# Editing a nanobody against a DUF2625 protein

The target is a DUF2625 domain-containing protein from Myxococcota, possibly one domain of it: MPVSREDGQRTLESLQVSTRSPMGALAFHTGGLLVDHGWLRILGGGCDEFPRALDRWNHVGATPRCHHGLLIADDLVGGFFAWFREPRTIHYLAPDTLEWEDLGFGYTDWLRWTFTEAFRTFASDFRWDGWEKEVPRADQALGIYPPLFTEKSHISKRARRAVPIDEVWLLINQFADQLRTE

The starting binder is a nanobody: QVQLQESGGGLVQAGSSLRLACAATGSKFSLFEFGWYRQAPGKQRGMVAIIKRRGRTDYADSVKGRFTISRDNAKNTVYLQMNSLKPEDTATYYCHAINLVSPSPNDDDNGYWGQGTQVTVSS

The predicted pose of the binder on its target:
């Protein structure tokens, strides 16, 4: 997706990265990537069709949105990918456990992986027949009721509707906090 | 890189039950998809059961309702509970693991096999 030169440059400067890195190049040259029919949204510099920029979504320069590192992508069922500061690998916040799973990738290897059949198989655990027709805008995810972490019923039998991605992030963290204190 | 060791096979009478176990070492178990496959003499290796990372399962039609695959991430072990065994279930049973979190698309040999365990069901 296209990004304005001004938005791409602002994103690089905010993140203090260059176009030599894959993350820097993606943020400078794209508004973001929609992968696997829009299942996965990889953040970039932002644009009309992907109205979140990597730096602004993460609140770079302020209180960070994710305490562990940079949120670099999310999927349509409310899973989140973050590049942790320690260890310096990509982790996945699974919507059915609300726990971060260390995938062991650096950013470049992670990005390559998202274009493979292995990723599609990884993602298929949360899919249902016809999911491609339910893909919302890139700043939304599907709110799933009952939530995936509360019972074992198949996702095809659950209610699903588009919800702003920032609300999904807030709700998931509120539930994760409640589960840790129980 | 994962190493797989099957156990629990043996000789049993028709109608009996067995539980196979597959112990996995050397890698992050929770990131793998696992399966049980079997091969009878003179036949190709065929899928018996698959268990995905999040616990979804799939079974060959010939074993549905009789066999149950499960995984225990704390023990790094995959199980196959086999009930109502028939002579047709006689085969070598193999554990299979697929690393779904491989960093390179060109390193696509992400499948690992155990040595197999023999199950023989007498009439």
């Amino acid at each position: 997706m296209p990004v304005s030169r001004e938005d791409g440059q602002r994103t690089l400067e905010s993140l203090q990265v260059s176009t030599r890195s894959p993350m820097g190049a993606l943020a400078f040259h794209t508004g973001g990537l929609l992968v696997d029919h829009g299942w996965l949204r990889i953040l970039g510099g932002g644009c009309d069709e992907f109205p979140r920029a990597l730096d602004r979504w993460n609140h770079v320069g302020a209180t960070p949105r994710c305490h562990h590192g940079l949120l670099i992508a999310d999927d349509l069922v409310g899973g989140f990918f973050a590049w942790f500061r320690e260890p310096r690998t990509i982790h996945y916040l699974a919507p059915d456990t609300l726990e971060w799973e260390d995938l062991g990738f650096g950013y470049t290897d992670w990005l390559r992986w998202t274009f493979t059949e292995a990723f599609r198989t990884f993602a298929s655990d949360f899919r249902w027949d016809g999911w491609e027709k339910e893909v919302p805008r890139a700043d939304q995810a599907l709110g799933i009721y009952p939530p995936l972490f509360t019972e074992k019923s198949h996702i095809s039998k659950r209610a699903r509707r588009a919800v702003p991605i920032d609300e999904v992030w807030l709700l998931i963290n509120q539930f994760a906090d409640q589960l840790r204190t129980e | 890189q994962v190493q797989l060791q099957e156990s629990g096979g043996g000789l049993v009478q028709a109608g009996s039950s067995l539980r196979l176990a597959c112990a996995a070492t050397g890698s992050k178990f929770s990131l793998f998809e696992f399966g049980w496959y079997r091969q009878a003499p003179g036949k190709q290796r065929g899928m018996v059961a698959i268990i995905k990372r999040r616990g979804r399962t799939d079974y060959a039609d010939s074993v549905k309702g009789r066999f149950t695959i499960s995984r225990d991430n704390a023990k790094n072990t995959v199980y196959l509970q086999m009930n109502s065994l028939k002579p047709e279930d006689t085969a070598t049973y193999y554990c299979h693991a697929i690393n779904l979190v491989s960093p390179s698309p060109n390193d696509d040999d992400n499948g690992y096999w155990g040595q197999g365990t023999q199950v023989t069901v007498s009439s």

The target's site combines acidic residues (Asp96, Glu101, Asp125) with hydrophobic ones (Leu103, Phe105, Trp113, Phe122). The binder reaches it with its three loops, CDR1, CDR2 and CDR3. Numbering is sequential along each chain and follows no antibody scheme. All structures and binding outcomes here are computed, not measured.

## Round 1: Arg54 to Phe

Problem: What does an aromatic ring do at this CDR2 position?

Solution: Predicted affinity falls, so the start remains the running best. Phe keeps Arg54's packing and adds target Tyr92, but loses the salt bridges to target Asp96 and Glu101. Charge seems to matter here.

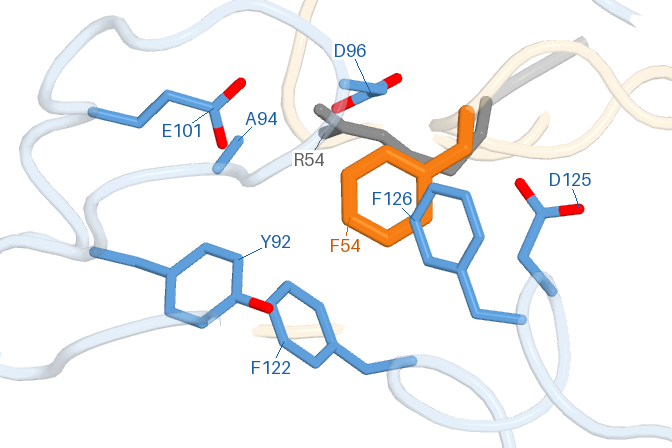
Arg54 to Phe near target Asp96 and Glu101, with the old side chain gray, the new one orange and target residues blue. These views use one predicted model apiece and draw its polar contacts as dashes; some don't hold up in repeat predictions, and the text doesn't count them.

## Round 2: Val101 to Tyr

Problem: How does a larger side chain fare here in CDR3?

Solution: It ranks far worse and is dropped. Val101 rests against target Leu103, Phe105 and Phe122, whereas the Tyr variant has no reliable pose. The ring is probably too bulky.

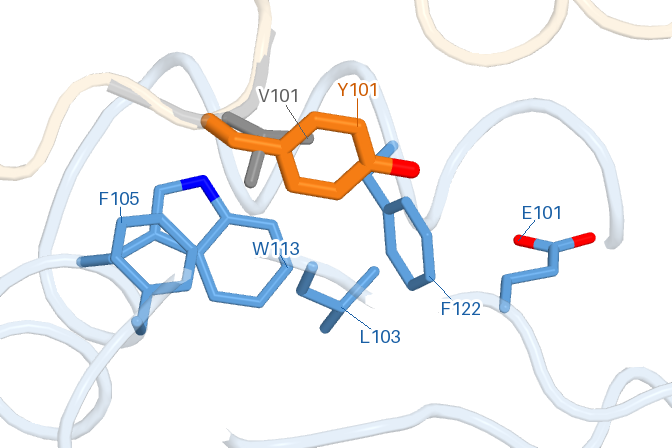
Val101 to Tyr near target Leu103, Phe105 and Phe122.

## Round 3: Leu31 to Ile, Arg54 to Asn

Problem: What follows from pairing a CDR1 isomer with a neutral CDR2 amide?

Solution: Predicted affinity falls sharply, and neither edit stays. Leu31 originally touches target Leu103, and Asn cannot form Arg54's salt bridges. With the pose uncertain, neither can be singled out.

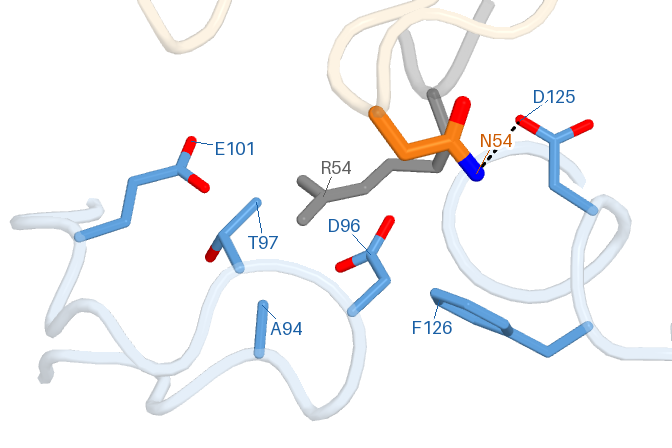
Arg54 to Asn near target Asp96 and Glu101.

## Round 4: Lys52 to Gly, Arg53 to Leu, Arg54 to Ile

Problem: How does CDR2 respond to three uncharged replacements?

Solution: The trio is computed to be strongly unfavorable and is discarded. The original side chains reach target Asp96, Glu101, Ser124 and Asp125. No dependable pose emerges, plausibly because so much positive charge leaves an acidic surface.

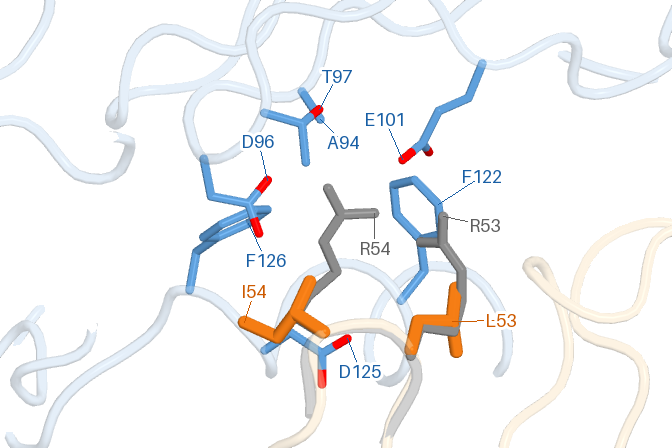
Arg53 to Leu and Arg54 to Ile, laid onto the earlier design's pose, near target Asp96, Glu101 and Phe122.

## Round 5: Lys52 to Arg, Pro103 to Val

Problem: What comes of exchanging one basic residue for another in CDR2 and replacing a CDR3 proline?

Solution: The pair ranks better and becomes the running best. Arg52 keeps the lysine's hydrogen bond to target Ser124 and adds a salt bridge to target Asp125. Val103 retains the proline's contact with target Asp109, though here not with target Phe105. The bridge may explain the gain, but neither edit is tested alone.

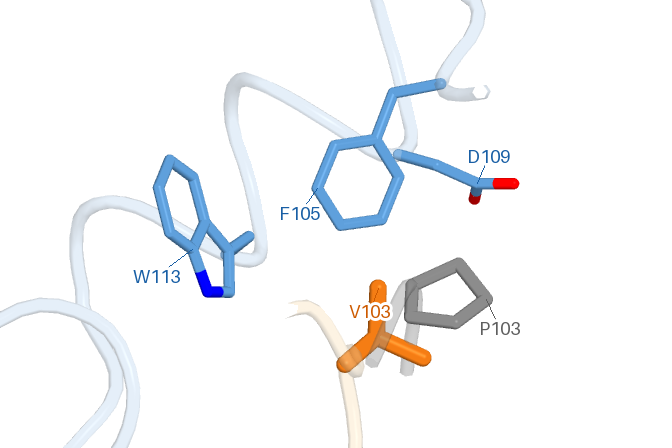
Pro103 to Val near target Phe105, Asp109 and Trp113.

## Round 6: Arg53 to His, Val101 to Trp, Pro105 to Lys

Problem: What happens with two new rings and a lysine across CDR2 and CDR3?

Solution: Predicted affinity falls steeply, leaving the running best unchanged. The pose is unreliable. Pro105 has no steady contact to lose, and Trp101 is suspect because Tyr fares similarly there, but the edits are not separated.

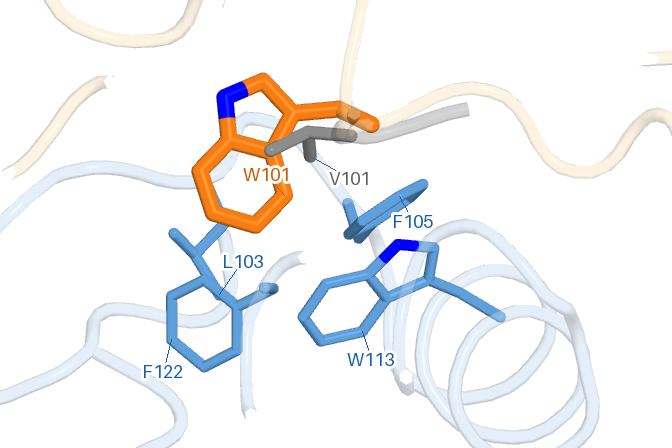
Val101 to Trp near target Leu103, Phe105 and Phe122.

## Round 7: Arg52 to Pro

Problem: How does proline suit this CDR2 position?

Solution: It ranks worse, so Arg52 stays. Proline merely grazes target Asp125, giving up that salt bridge and the hydrogen bond to target Ser124. The position appears to need a long, polar side chain.

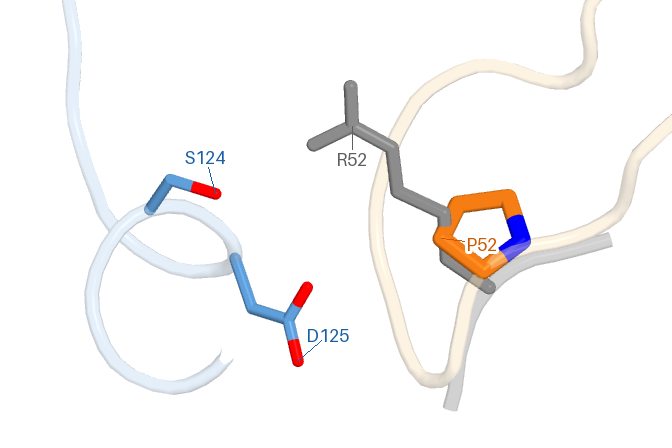
Arg52 to Pro near target Ser124 and Asp125.

## Round 8: Arg53 to Asp, Ser102 to Ala

Problem: What do a CDR2 charge reversal and a small CDR3 trim produce?

Solution: Predicted affinity falls, and both are set aside. Arg53's salt bridge to target Glu101 and packing on target Phe122 give way to an acid near target Asp125, suggesting repulsion. Binder Lys28 also loses its bridge to target Asp102, while Ala102's contacts stay marginal.

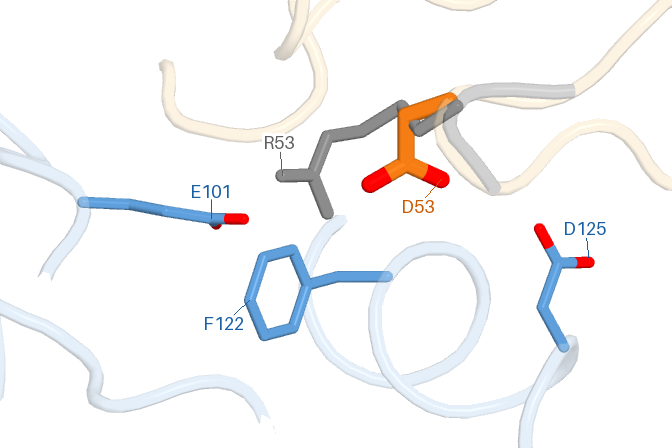
Arg53 to Asp near target Glu101, Phe122 and Asp125.

## Round 9: Arg53 to His

Problem: What does this CDR2 edit do alone?

Solution: It is computed to be favorable and joins the running best. His53 gives up the bridge to target Glu101 but still packs on target Phe122, which binder Leu100 now touches too. Binder Leu31 regains target Leu103. A compact ring may let its neighbors settle, and the result points to the other edits in round 6.

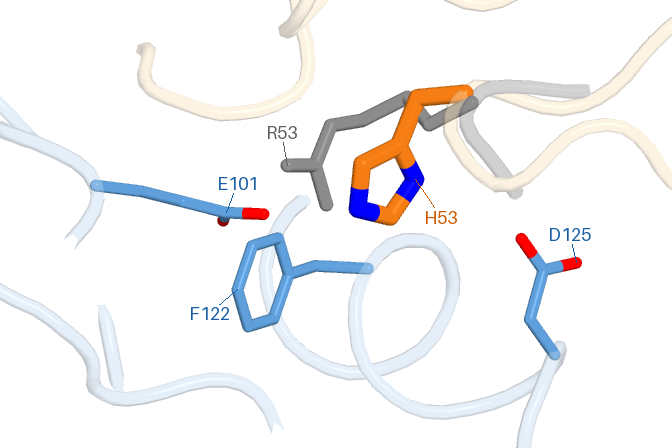
Arg53 to His near target Glu101, Phe122 and Asp125.

## Round 10: Ser30 to Lys, Leu31 to Phe, Asp107 to Leu

Problem: How do two larger CDR1 residues combine with a hydrophobic replacement in CDR3?

Solution: Predicted affinity rises, and all three carry forward. Where Leu31 touches only target Leu103, Phe31 also covers target Glu101, Asp102 and Phe122. Leu107 removes an acid beside target Glu117 and adds contact with target Ala118. Lys30 only brushes target Glu101. Broader packing and less repulsion are plausible causes, though the credit cannot be divided.

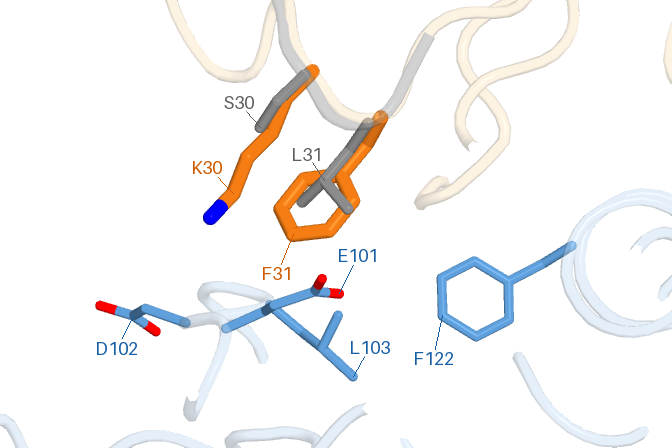
Leu31 to Phe and Ser30 to Lys near target Glu101, Asp102, Leu103 and Phe122.

## Round 11: Arg56 to Ser

Problem: What is the effect of shortening this CDR2 side chain?

Solution: The ranking holds about level, and Arg56 is retained. Ser still hydrogen-bonds to target Asp125 but loses target His154, while binder Arg52 loses its hydrogen bond and salt bridge. A new bond from binder His53 to target Phe122's backbone may partly compensate.

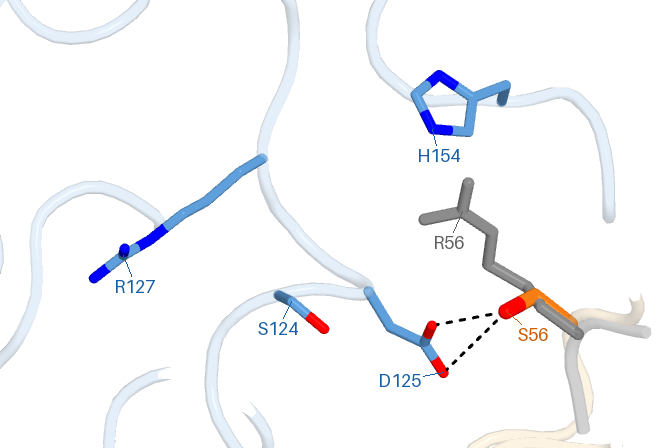
Arg56 to Ser near target Asp125 and His154.

## Round 12: Asn99 to Asp, Val101 to Leu

Problem: What do an acid and a longer aliphatic residue bring to CDR3?

Solution: Predicted affinity barely moves, so neither is adopted. Position 99 skims target Ala118 either way. Leu101 keeps target Leu103 and Phe105 but exchanges Phe122 for Trp113, apparently an even trade.

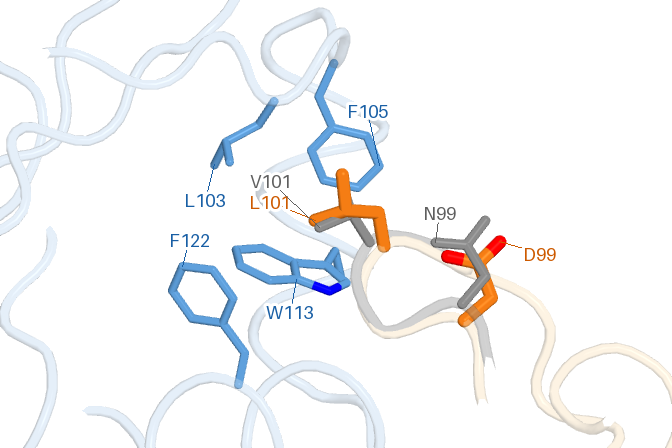
Val101 to Leu and Asn99 to Asp, with target Leu103, Phe105, Trp113 and Phe122.

## Round 13: Val101 to Leu, Asp108 to Ala

Problem: How does that leucine fare alongside the removal of a CDR3 acid?

Solution: The pair is computed to be roughly neutral and is not kept. Leu101 makes the same exchange, and neither Asp108 nor Ala108 steadily touches the target.

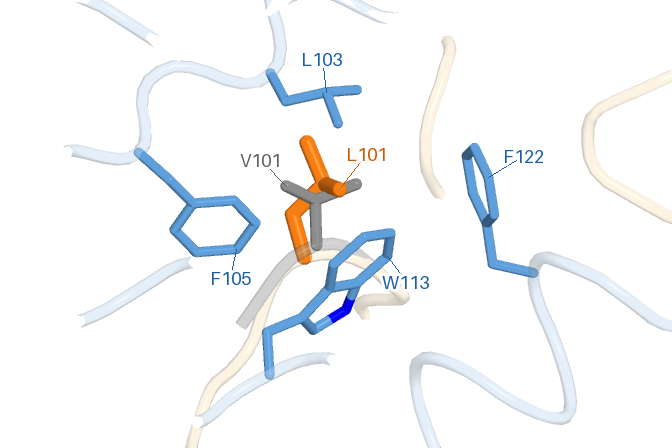
Val101 to Leu near target Phe105, Trp113 and Phe122.

## Round 14: Val101 to Leu

Problem: What does the leucine do by itself?

Solution: It ranks about the same, and Val101 remains. Binder Val103 gains target Trp113, while binder Phe31 loses target Asp102. Position 101 seems to accept modest aliphatic growth, unlike large rings.

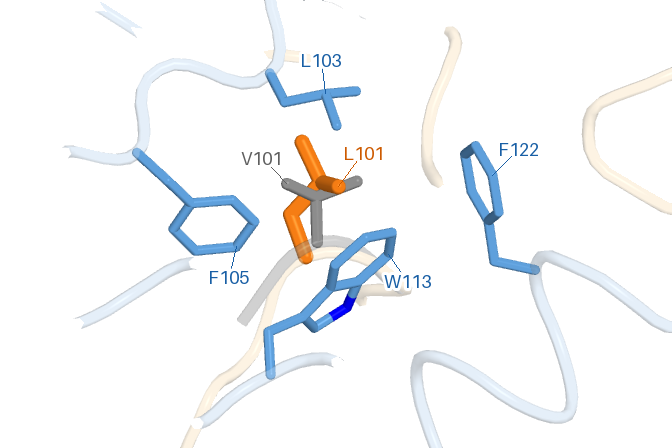
Val101 to Leu near target Leu103, Phe105 and Trp113.

## Round 15: Gly111 to Glu

Problem: What does adding an acid late in CDR3 do?

Solution: Predicted affinity is essentially unchanged, as is the running best. Neither residue holds a steady target contact. Binder Arg52 and Arg56 lose some contacts, with no evident local cause.

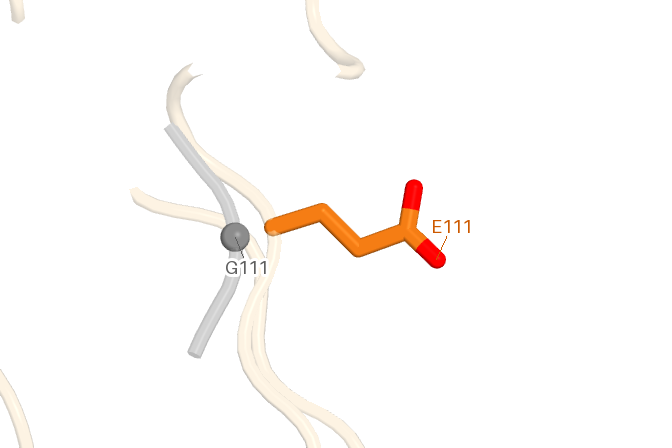
Gly111 to Glu, with no target residue close enough to draw.

## Round 16: Arg54 to His, Asn99 to Gln, Pro105 to Leu

Problem: How does a second CDR2 histidine combine with two CDR3 edits?

Solution: The variant ranks far worse and is dropped. His54 hydrogen-bonds to target Asp96 but lacks both salt bridges, while positions 99 and 105 remain peripheral. Lost charge fits every Arg54 replacement, though it may not explain the whole fall.

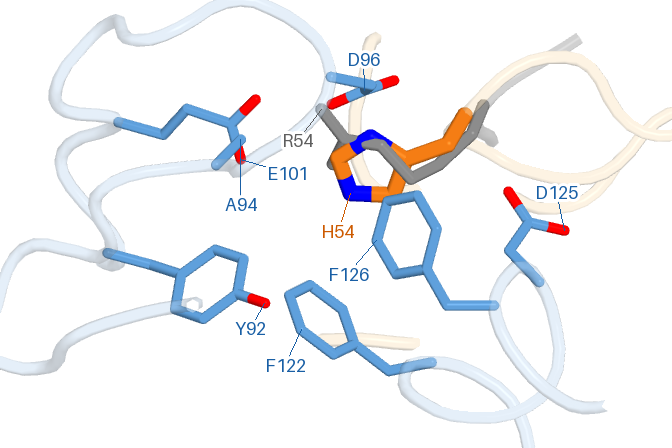
Arg54 to His near target Asp96 and Glu101.

## The overall best

The design from round 10 ranks far better than the start and has a confidently predicted interface: QVQLQESGGGLVQAGSSLRLACAATGSKFKFFEFGWYRQAPGKQRGMVAIIRHRGRTDYADSVKGRFTISRDNAKNTVYLQMNSLKPEDTATYYCHAINLVSVSPNLDDNGYWGQGTQVTVSS

It carries Lys30, Phe31, Arg52, His53, Val103 and Leu107.

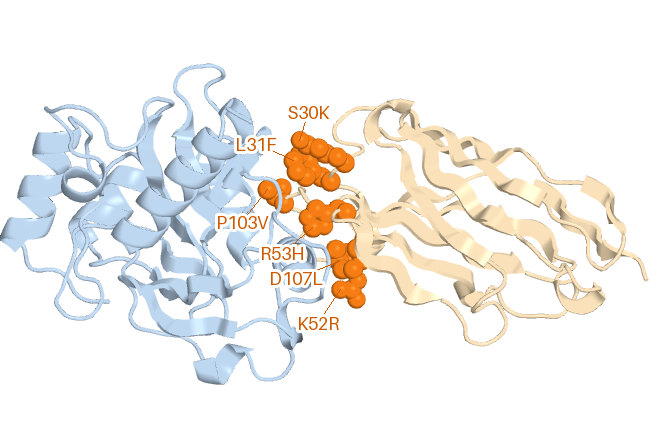
The final complex, with the target pale blue, the binder pale orange and side chains that differ from the start as orange spheres.

## What this target wants

The predictions favor positive charge at specific CDR2 positions: Arg54 against target Asp96 and Glu101, and Arg52 against target Ser124 and Asp125. Between them, His53 is preferred to Arg beside target Phe122. Position 56 is more forgiving.

They also favor a modest aliphatic residue, Val or Leu, at binder position 101 against target Leu103 and Phe105. Binder Leu100, unedited throughout, packs nearby. Phe31, Val103 and Leu107 extend the hydrophobic contact, although each is supported only as part of a group.

The modelled results argue against replacing Arg54, putting proline at 52, placing an acid at 53 or fitting a large aromatic ring at 101.